Antibody variants against a DUF3781 domain-containing protein

The target, a Lactobacillaceae DUF3781 domain-containing protein or one domain of it: MPANPELLASIKNQVCYTDLVYQRVNKKLKVDFSRSEIEKLVQDILSDDQTTVEKQGKNYYVSGLAYSTRLTINSFNFRLIAADRL

The starting antibody Fv: VH: QVQLQQSGPRLVRPSQTLSLTCAISGDSVSSSSAAWSWIRQSPSRGLEWLGRTGYSAEWTDDYAVSVKSRITVNPDTSRNQFTLQLNSVTPEDTALYYCARERRTDLILGLYIDYWGQGTLVTVSS VL: QSALTQPASVSGSPGQSITISCTGTSSDGASIGSVSWYQQHPDKAPKVLLYEVSKRPSGVSSRFSGSKSGNTASLTISGLQAEDQADYHCSSGGLFAPTVFGGGTKLTVL

In silico complex, binder last:
Amino acid sequence: MPANPELLASIKNQVCYTDLVYQRVNKKLKVDFSRSEIEKLVQDILSDDQTTVEKQGKNYYVSGLAYSTRLTINSFNFRLIAADRL
Amino acid sequence: QVQLQQSGPRLVRPSQTLSLTCAISGDSVSSSSAAWSWIRQSPSRGLEWLGRTGYSAEWTDDYAVSVKSRITVNPDTSRNQFTLQLNSVTPEDTALYYCARERRTDLILGLYIDYWGQGTLVTVSS
Amino acid sequence: QSALTQPASVSGSPGQSITISCTGTSSDGASIGSVSWYQQHPDKAPKVLLYEVSKRPSGVSSRFSGSKSGNTASLTISGLQAEDQADYHCSSGGLFAPTVFGGGTKLTVL
């Protein structure tokens, strides 16, 4: 899917986190990152010029190829839902 | 300072398993700040990363697609070393093999190699 | 899995500056992320010159510098010296991805 830099910038400015998502990210990626490290990872992916985004249903699927990581972000409230290895 | 000392056979017959060992001094194979990898080098293919093992919340492995079906990298915490096993070798697996330590950068997921073993030239021939 | 493209060889005279490029492709999903550079003298293991594009480990001369623009990283060696004659390898890698190397560049100092 094509890159959409305006959409990525919008997501970057609005992405937010529930308390439980940090544990879910660590479990899914099999790492032991702090909350700030997880937030930095998400921001770095959204800022990378090789990153793409696609909306499917109620979610944005953000593919950070340089990071081998896909983010799932709710398109209505911008909550991070998941991070998965590509 | 960190040192990586390699050992293992230099001649392997086709269809057999290539096994190499890398002993670590100055660090722990279970260090959460590092990952442990094998790389090989040949005139025709240059440097080729084969795979890594690393510990964070659990042991995880990553392997190059070209060898994924044949390779295992195993940590050994009691001996503070890690091994390469490459099954079903052919003459195309002839190369100079290095073990290496990969370190995290200031980027959350970035890695680079800061220490290399001395290299082991492995010949696969009948 | 990305391929990194480097020139096969470069040359320069003592005192000159030279630049070695390292380009990934975006068409197969390959991209340059955390780029590192390694110097390898004959019969020696490689050693790191730069990581994270432009950062120098302790003990590496400031004559070695790095940059990245788009999907191309560059290593620049200023004030070329005879001992700079070696092979130079670029690499991109990360915790969740296979590490990849460029094909290598042979630097000849004339």

Numbering runs sequentially along each chain. Antibody residues are marked heavy or light, and unmarked residues belong to the target. All structures and outcomes here are computed predictions, with no experimental check.

The site combines nonpolar and aromatic side chains with several charges. At the start, heavy Ile108 and heavy Leu109 in CDR-H3 cover Phe33 and Leu41, while light Phe96 in CDR-L3 lies against Leu29, Val31 and Arg85. In CDR-H2, heavy Ser56 hydrogen-bonds to the Asp32 backbone and heavy Glu58 forms a salt bridge with Lys30. Heavy Asp62, in the framework, pairs with Arg85.

Each design is made from and compared with the incumbent, the best design so far, and its mutations carry forward only if it ranks higher.

What does light p.Ser31Thr do in CDR-L1?

Result: The ranking is about the same. Serine rests against Gln50, whereas threonine, with its extra methyl group, rests against Ala66. The exchange appears to be an even one.

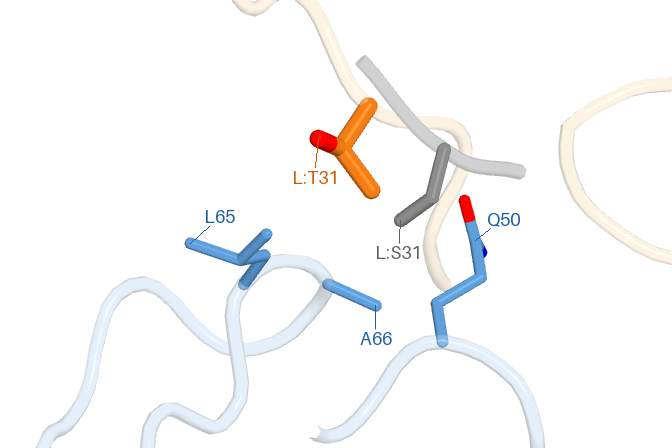
Light p.Ser31Thr is shown with Gln50, Leu65 and Ala66, with the old side chain gray, the new one orange and target residues blue. Dashes in these pictures mark polar contacts in a single prediction; the description keeps to bonds found in a majority of the models.

How does heavy p.Leu107Asn fare with light p.Ser26Ala?

Result: The pair is computed to be roughly neutral. In CDR-H3, heavy Leu107 only grazes Lys40 and Asp44, and the polar asparagine settles against Tyr67 instead. Light position 26, in CDR-L1, makes no lasting target contact with either side chain.

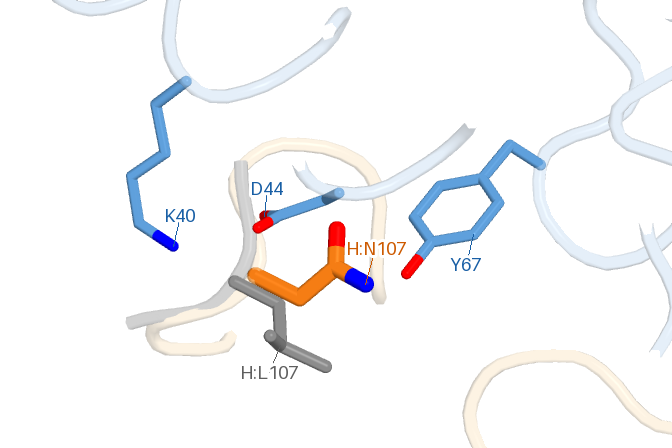
Heavy p.Leu107Asn is shown with Lys40, Asp44 and Tyr67.

What follows from heavy p.Arg104Leu, light p.Ala30Asn and light p.Phe96Gln together?

Result: This design ranks far lower. It cannot be placed reliably on the target, so only the old contacts offer clues. Light Phe96 sets its ring against Leu29, Val31 and Arg85, where polar glutamine is plausibly a poor substitute. Heavy Arg104 in CDR-H3 merely brushes Phe33 and Glu37, and light Ala30 has no stable contact, but neither can be ruled out.

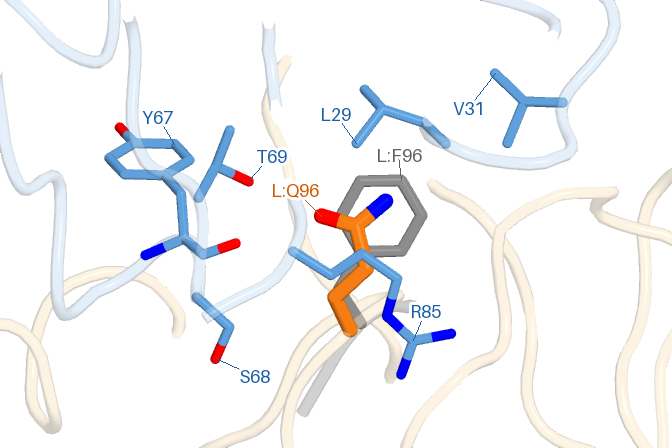
Light p.Phe96Gln is laid onto the earlier design's pose beside Leu29, Val31 and Arg85.

What about heavy p.Ala57Thr with heavy p.Arg104Asp?

Result: The combination is expected to hurt greatly, and its binding geometry is uncertain. Heavy Ala57 in CDR-H2 sits against Val31, where a branched threonine may be crowded. Aspartate reverses the charge at heavy position 104 and could repel nearby Glu37. Either mutation may be responsible.

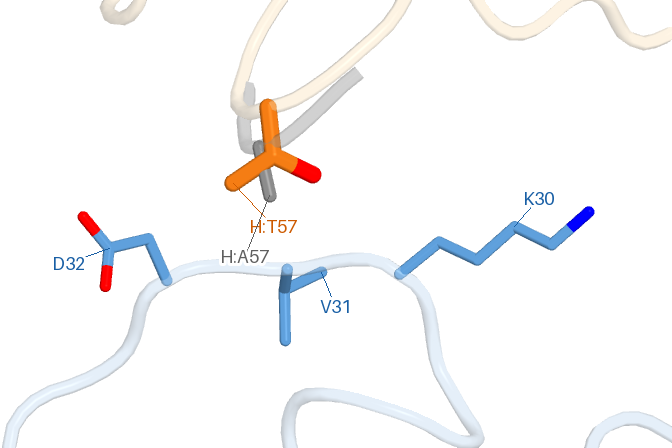
Heavy p.Ala57Thr appears with Lys30, Val31 and Asp32.

Where do light p.Ser31Glu and light p.Ala97Leu leave the design?

Result: It stays about level with the incumbent. Light position 31 trades Gln50 for Ala66, and in CDR-L3 the larger leucine turns a glancing contact with Ser68 into real packing. Meanwhile the salt bridge from heavy Glu58 to Lys30 disappears, perhaps offsetting any gain.

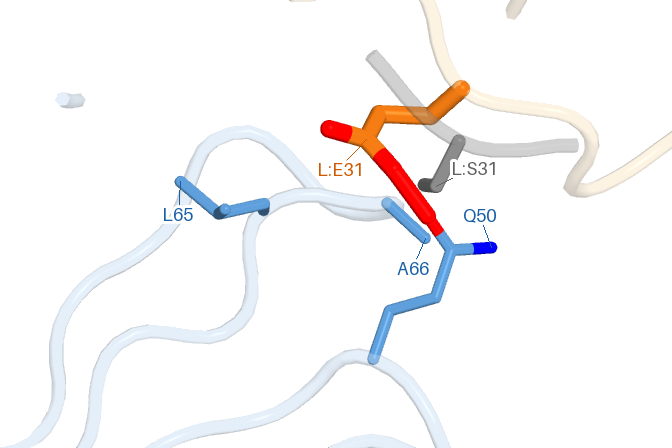
Light p.Ser31Glu appears with Gln50, Leu65 and Ala66.

What happens with heavy p.Leu109Phe and light p.Leu95Pro?

Result: The design is inferior by the score, with no dependable placement on the target. Heavy Leu109 fits among Phe33, Leu41 and Tyr67, a space that may not suit a rigid ring. Light Leu95 only skims Val31 and Phe33, but proline restricts the backbone and could displace its neighbor, light Phe96.

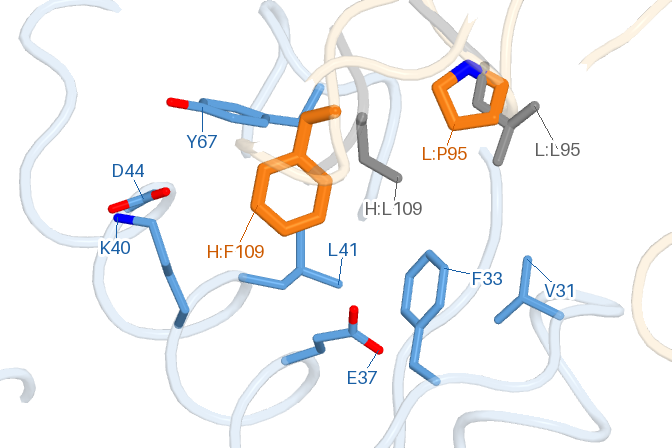
Heavy p.Leu109Phe and light p.Leu95Pro are drawn with Val31, Phe33, Leu41 and Tyr67.

How does light p.Gly33Asn compare?

Result: The ranking hardly moves. This CDR-L1 glycine lightly touches Ala66, and asparagine touches Asp48 just as lightly. The backbone of light Ala30 gains a hydrogen bond to Gln50, and light Ser31 meets Ala66, yet these additions bring no clear predicted benefit.

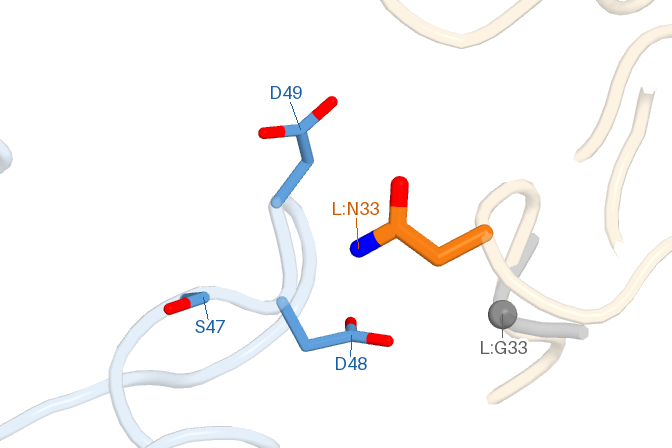
Light p.Gly33Asn is shown near Ser47, Asp48 and Asp49, with the old binder laid onto the new pose.

What is the effect of light p.Ser26Asn plus light p.Gly29Val?

Result: Little difference is expected. Light position 26 remains out of steady contact, and valine gives up only the faint touch of light Gly29 on Leu65. This stretch of CDR-L1 seems peripheral to the interface.

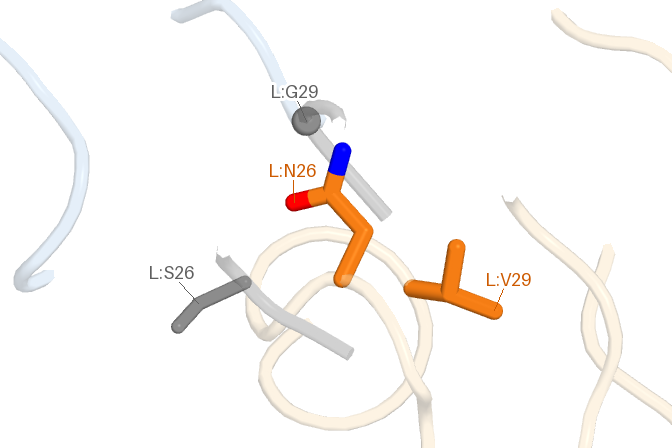
Light p.Ser26Asn and light p.Gly29Val are shown with the old binder laid onto the new pose and no target residue near enough to draw.

How do heavy p.Leu107Asp, light p.Ser31Asp and light p.Phe96Leu perform together?

Result: They are computed to be unfavorable, and the new contacts cannot be trusted. Leucine keeps light position 96 nonpolar but may cover Leu29, Val31 and Arg85 less well than a ring. Aspartate at heavy position 107 could repel Asp44, while light position 31 acquires a charge where serine meets Gln50. Their separate effects are unknown.

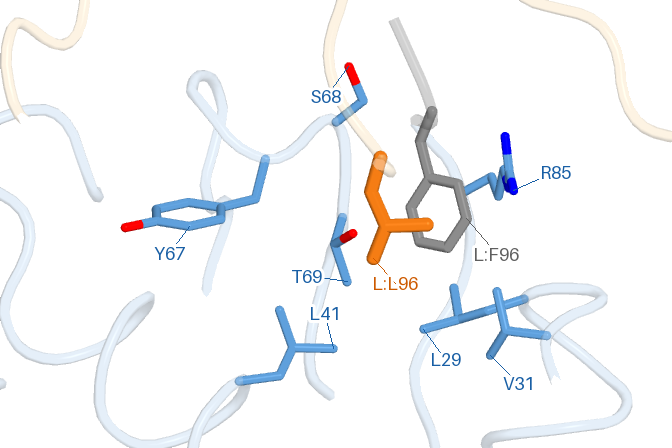
Light p.Phe96Leu is drawn with Leu29, Val31, Tyr67 and Arg85.

What does heavy p.Leu107Asn do alone?

Result: It ranks about even with the incumbent. Leucine's marginal contacts with Lys40 and Asp44 give way to a marginal contact with Lys40. In this setting the side chain appears to contribute little.

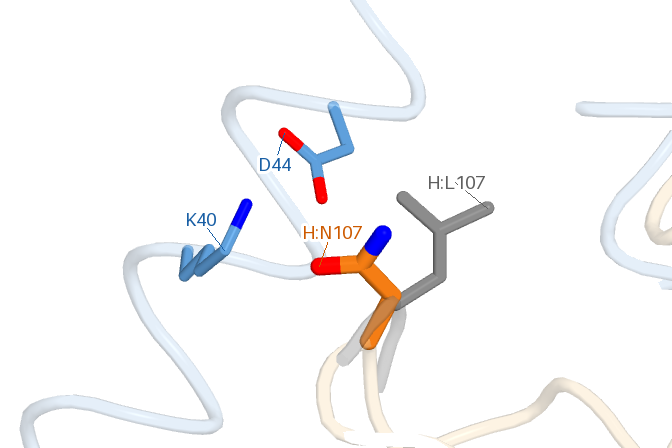
Heavy p.Leu107Asn appears beside Lys40 and Asp44.

What comes of pairing heavy p.Arg104Tyr with light p.Phe96Gln?

Result: By the score, this design is far inferior. No reliable arrangement on the target emerges. The pair removes a positive charge near Glu37 and the ring that lies on Leu29, Val31 and Arg85. Both losses could matter, and this design does not separate them.

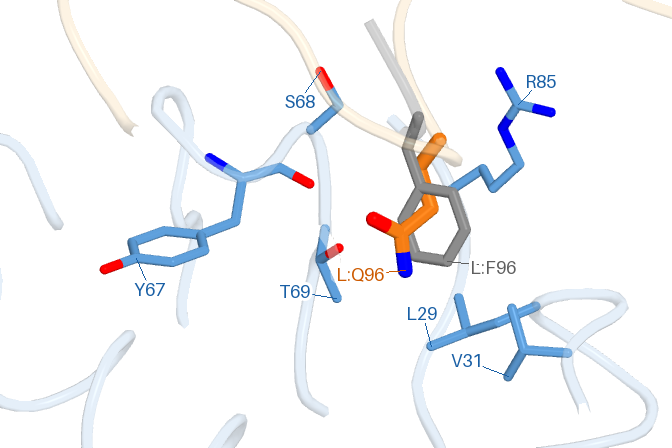
Light p.Phe96Gln is shown among Leu29, Val31, Tyr67 and Arg85.

And light p.Ser26Gly?

Result: The computed effect is negligible. Neither serine nor glycine holds a target contact. Together with the alanine and asparagine variants, this suggests a tolerant position.

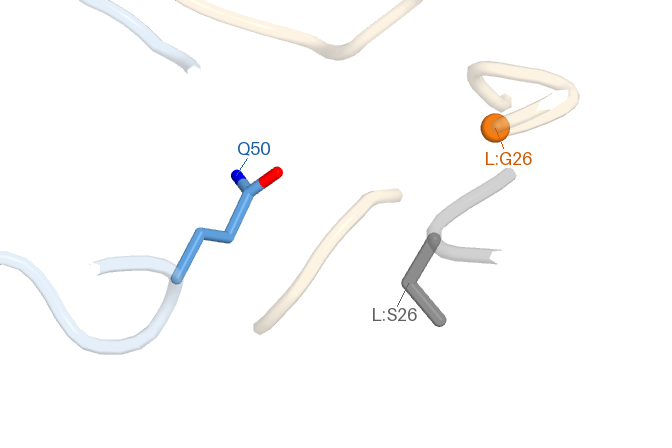
Light p.Ser26Gly is drawn with Gln50.

How does light p.Ser31Ala fare?

Result: It ranks higher and becomes the incumbent. Alanine lies against Leu65, whereas serine lies against Gln50. A methyl group suits a leucine surface, so reaching Leu65 may be the advantage; threonine and glutamate meet Ala66 instead, in designs that show no gain.

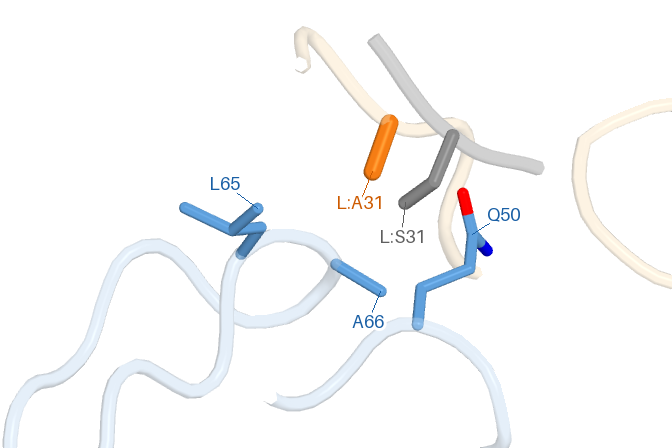
Light p.Ser31Ala is shown beside Gln50, Leu65 and Ala66.

What happens with heavy p.Ser56Leu and light p.Ala31Tyr?

Result: The pair is computed to be favorable, and both mutations carry forward. In the alanine-bearing design, heavy Ser56 only brushes Lys30, Val31 and Asp32, whereas leucine makes nonpolar contact with Val31. Tyrosine keeps Leu65 and also reaches Gln50. CDR-H3 engages more closely too: heavy Leu107 meets Asp44, and heavy Ile108 adds packing with Lys40 and a backbone hydrogen bond to Asp44. Neither mutation can be credited alone.

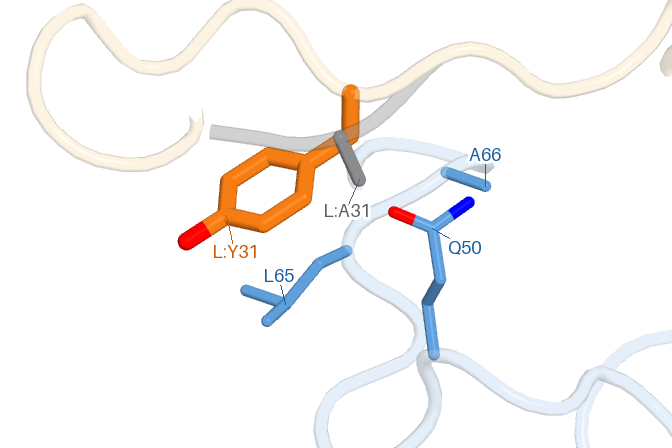
Light p.Ala31Tyr is drawn with Gln50, Leu65 and Ala66.

What does heavy p.Leu107Asn do on this incumbent?

Result: Here it is expected to hurt. Leucine now rests against Asp44, which asparagine scarcely reaches. Heavy Arg104 also loses its packing with Phe33, while Lys40 loses its packing with heavy Ile108 and its hydrogen bond to the heavy Asp106 backbone. A previously neutral mutation seems to become costly once the loop is more closely engaged.

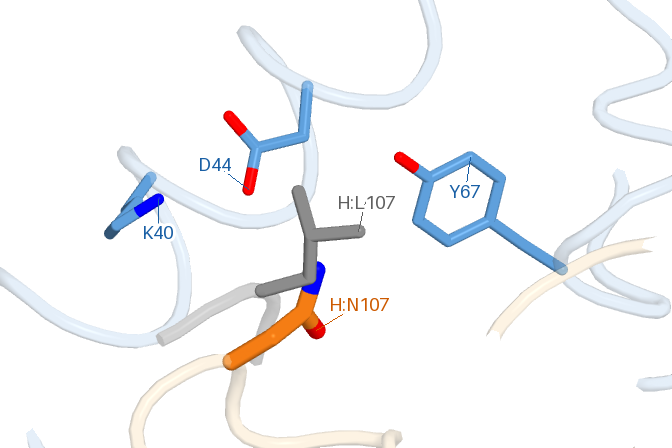
Heavy p.Leu107Asn appears with Lys40, Asp44 and Tyr67.

Where does light p.Gly33Ser rank?

Result: It ranks lower. Serine presses against Ala66 and Tyr67, where glycine only grazes Ala66, and light Tyr31 also gains contact with Ala66. However, the backbone hydrogen bond from light Gly70 to Gln50 is lost. The added side chain may shift how the light chain sits, at a cost that outweighs the new packing.

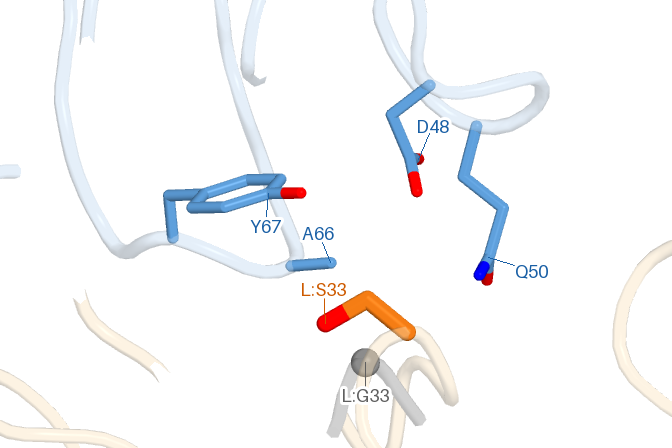
Light p.Gly33Ser is shown with Asp48, Gln50, Ala66 and Tyr67.

What about heavy p.Ser32Lys, heavy p.Leu107Ser and light p.Ser34Phe?

Result: This design is superior by the score and takes over as incumbent. Neither original serine holds a target contact, but heavy Lys32 in CDR-H1 forms a salt bridge with Asp32, and light Phe34 in CDR-L1 lies against Tyr67. Heavy Thr60 also picks up contact with Lys30. Heavy Ser107 lets go of Asp44, and CDR-H3 loses backbone hydrogen bonds to Lys40 and Asp44, along with heavy Arg104's packing against Phe33. The new charge pairing and aromatic contact plausibly outweigh these losses, though no mutation is isolated.

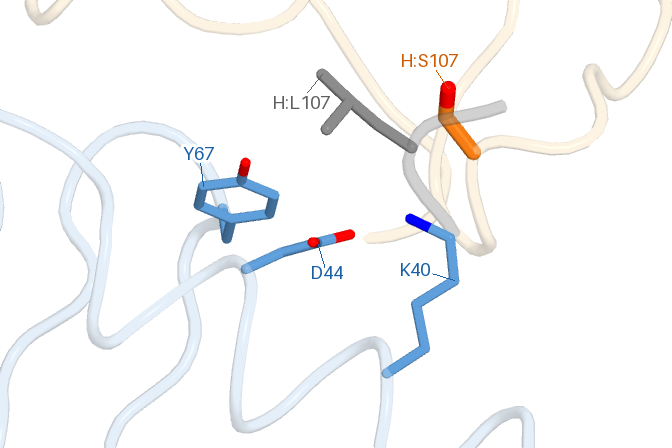
Heavy p.Leu107Ser is drawn with Lys40, Asp44 and Tyr67.

How do heavy p.Arg104Met, light p.Gly33Ile and light p.Ala97Ser compare?

Result: Together they are computed to be strongly unfavorable. Methionine loses arginine's faint touch on Phe33, and light position 97 stays marginal beside Ser68. Isoleucine pushes against Ala66 and Tyr67, while the light Ile32 backbone loses its hydrogen bond to Gln50. That echoes serine at light position 33, although removing the arginine may matter as much.

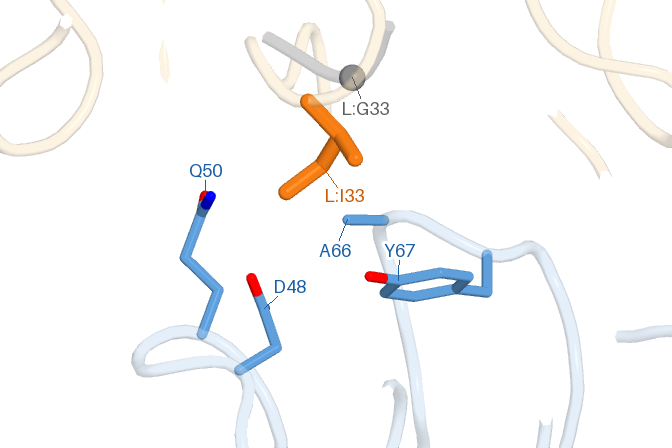
Light p.Gly33Ile is shown with Asp48, Gln50, Ala66 and Tyr67, with the old binder laid onto the new pose.

The best design overall carries heavy p.Ser32Lys, heavy p.Ser56Leu, heavy p.Leu107Ser, light p.Ser31Tyr and light p.Ser34Phe. It ranks far higher than the start, and its interface is predicted with confidence.

Its sequence: VH: QVQLQQSGPRLVRPSQTLSLTCAISGDSVSSKSAAWSWIRQSPSRGLEWLGRTGYLAEWTDDYAVSVKSRITVNPDTSRNQFTLQLNSVTPEDTALYYCARERRTDSILGLYIDYWGQGTLVTVSS VL: QSALTQPASVSGSPGQSITISCTGTSSDGAYIGFVSWYQQHPDKAPKVLLYEVSKRPSGVSSRFSGSKSGNTASLTISGLQAEDQADYHCSSGGLFAPTVFGGGTKLTVL

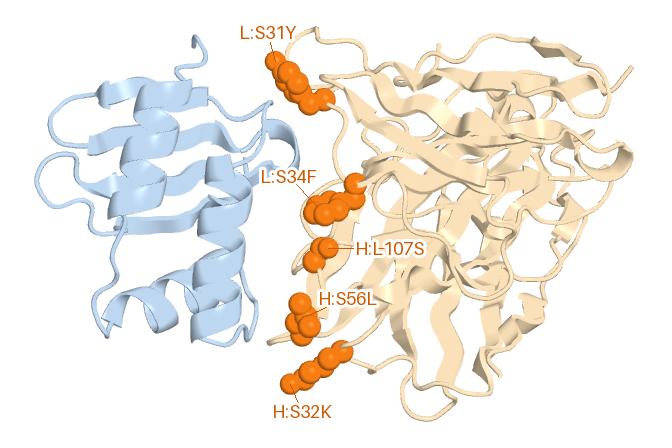
The whole final complex is shown with the target pale blue, the binder pale orange and side chains that differ from the start as orange spheres.

For this target, the predictions favor a nonpolar center: aliphatic heavy Ile108 and heavy Leu109 over Phe33 and Leu41, aromatic light Phe96 against Leu29, Val31 and Arg85, and heavy Leu56 with small heavy Ala57 on Val31. Around it they favor complementary charges, with heavy Lys32 facing Asp32, heavy Glu58 facing Lys30 and heavy Asp62 facing Arg85. In CDR-L1, the higher-ranking designs reach Leu65 with alanine or tyrosine at light position 31, and the best adds a ring at light position 34 against Tyr67.

The predictions also favor keeping heavy Arg104. Every design that replaces it ranks far lower, although other mutations are always present and its modest contacts do not explain the drop. Replacing light Phe96, or combining a ring at heavy position 109 with proline at light position 95, also looks risky. Glycine is the safest choice at light position 33, since asparagine is merely tolerated and side chains that press on Ala66 and Tyr67 accompany lower ranks. Light position 26 appears free to vary, whereas the effect of changing heavy position 107 depends on the rest of the interface.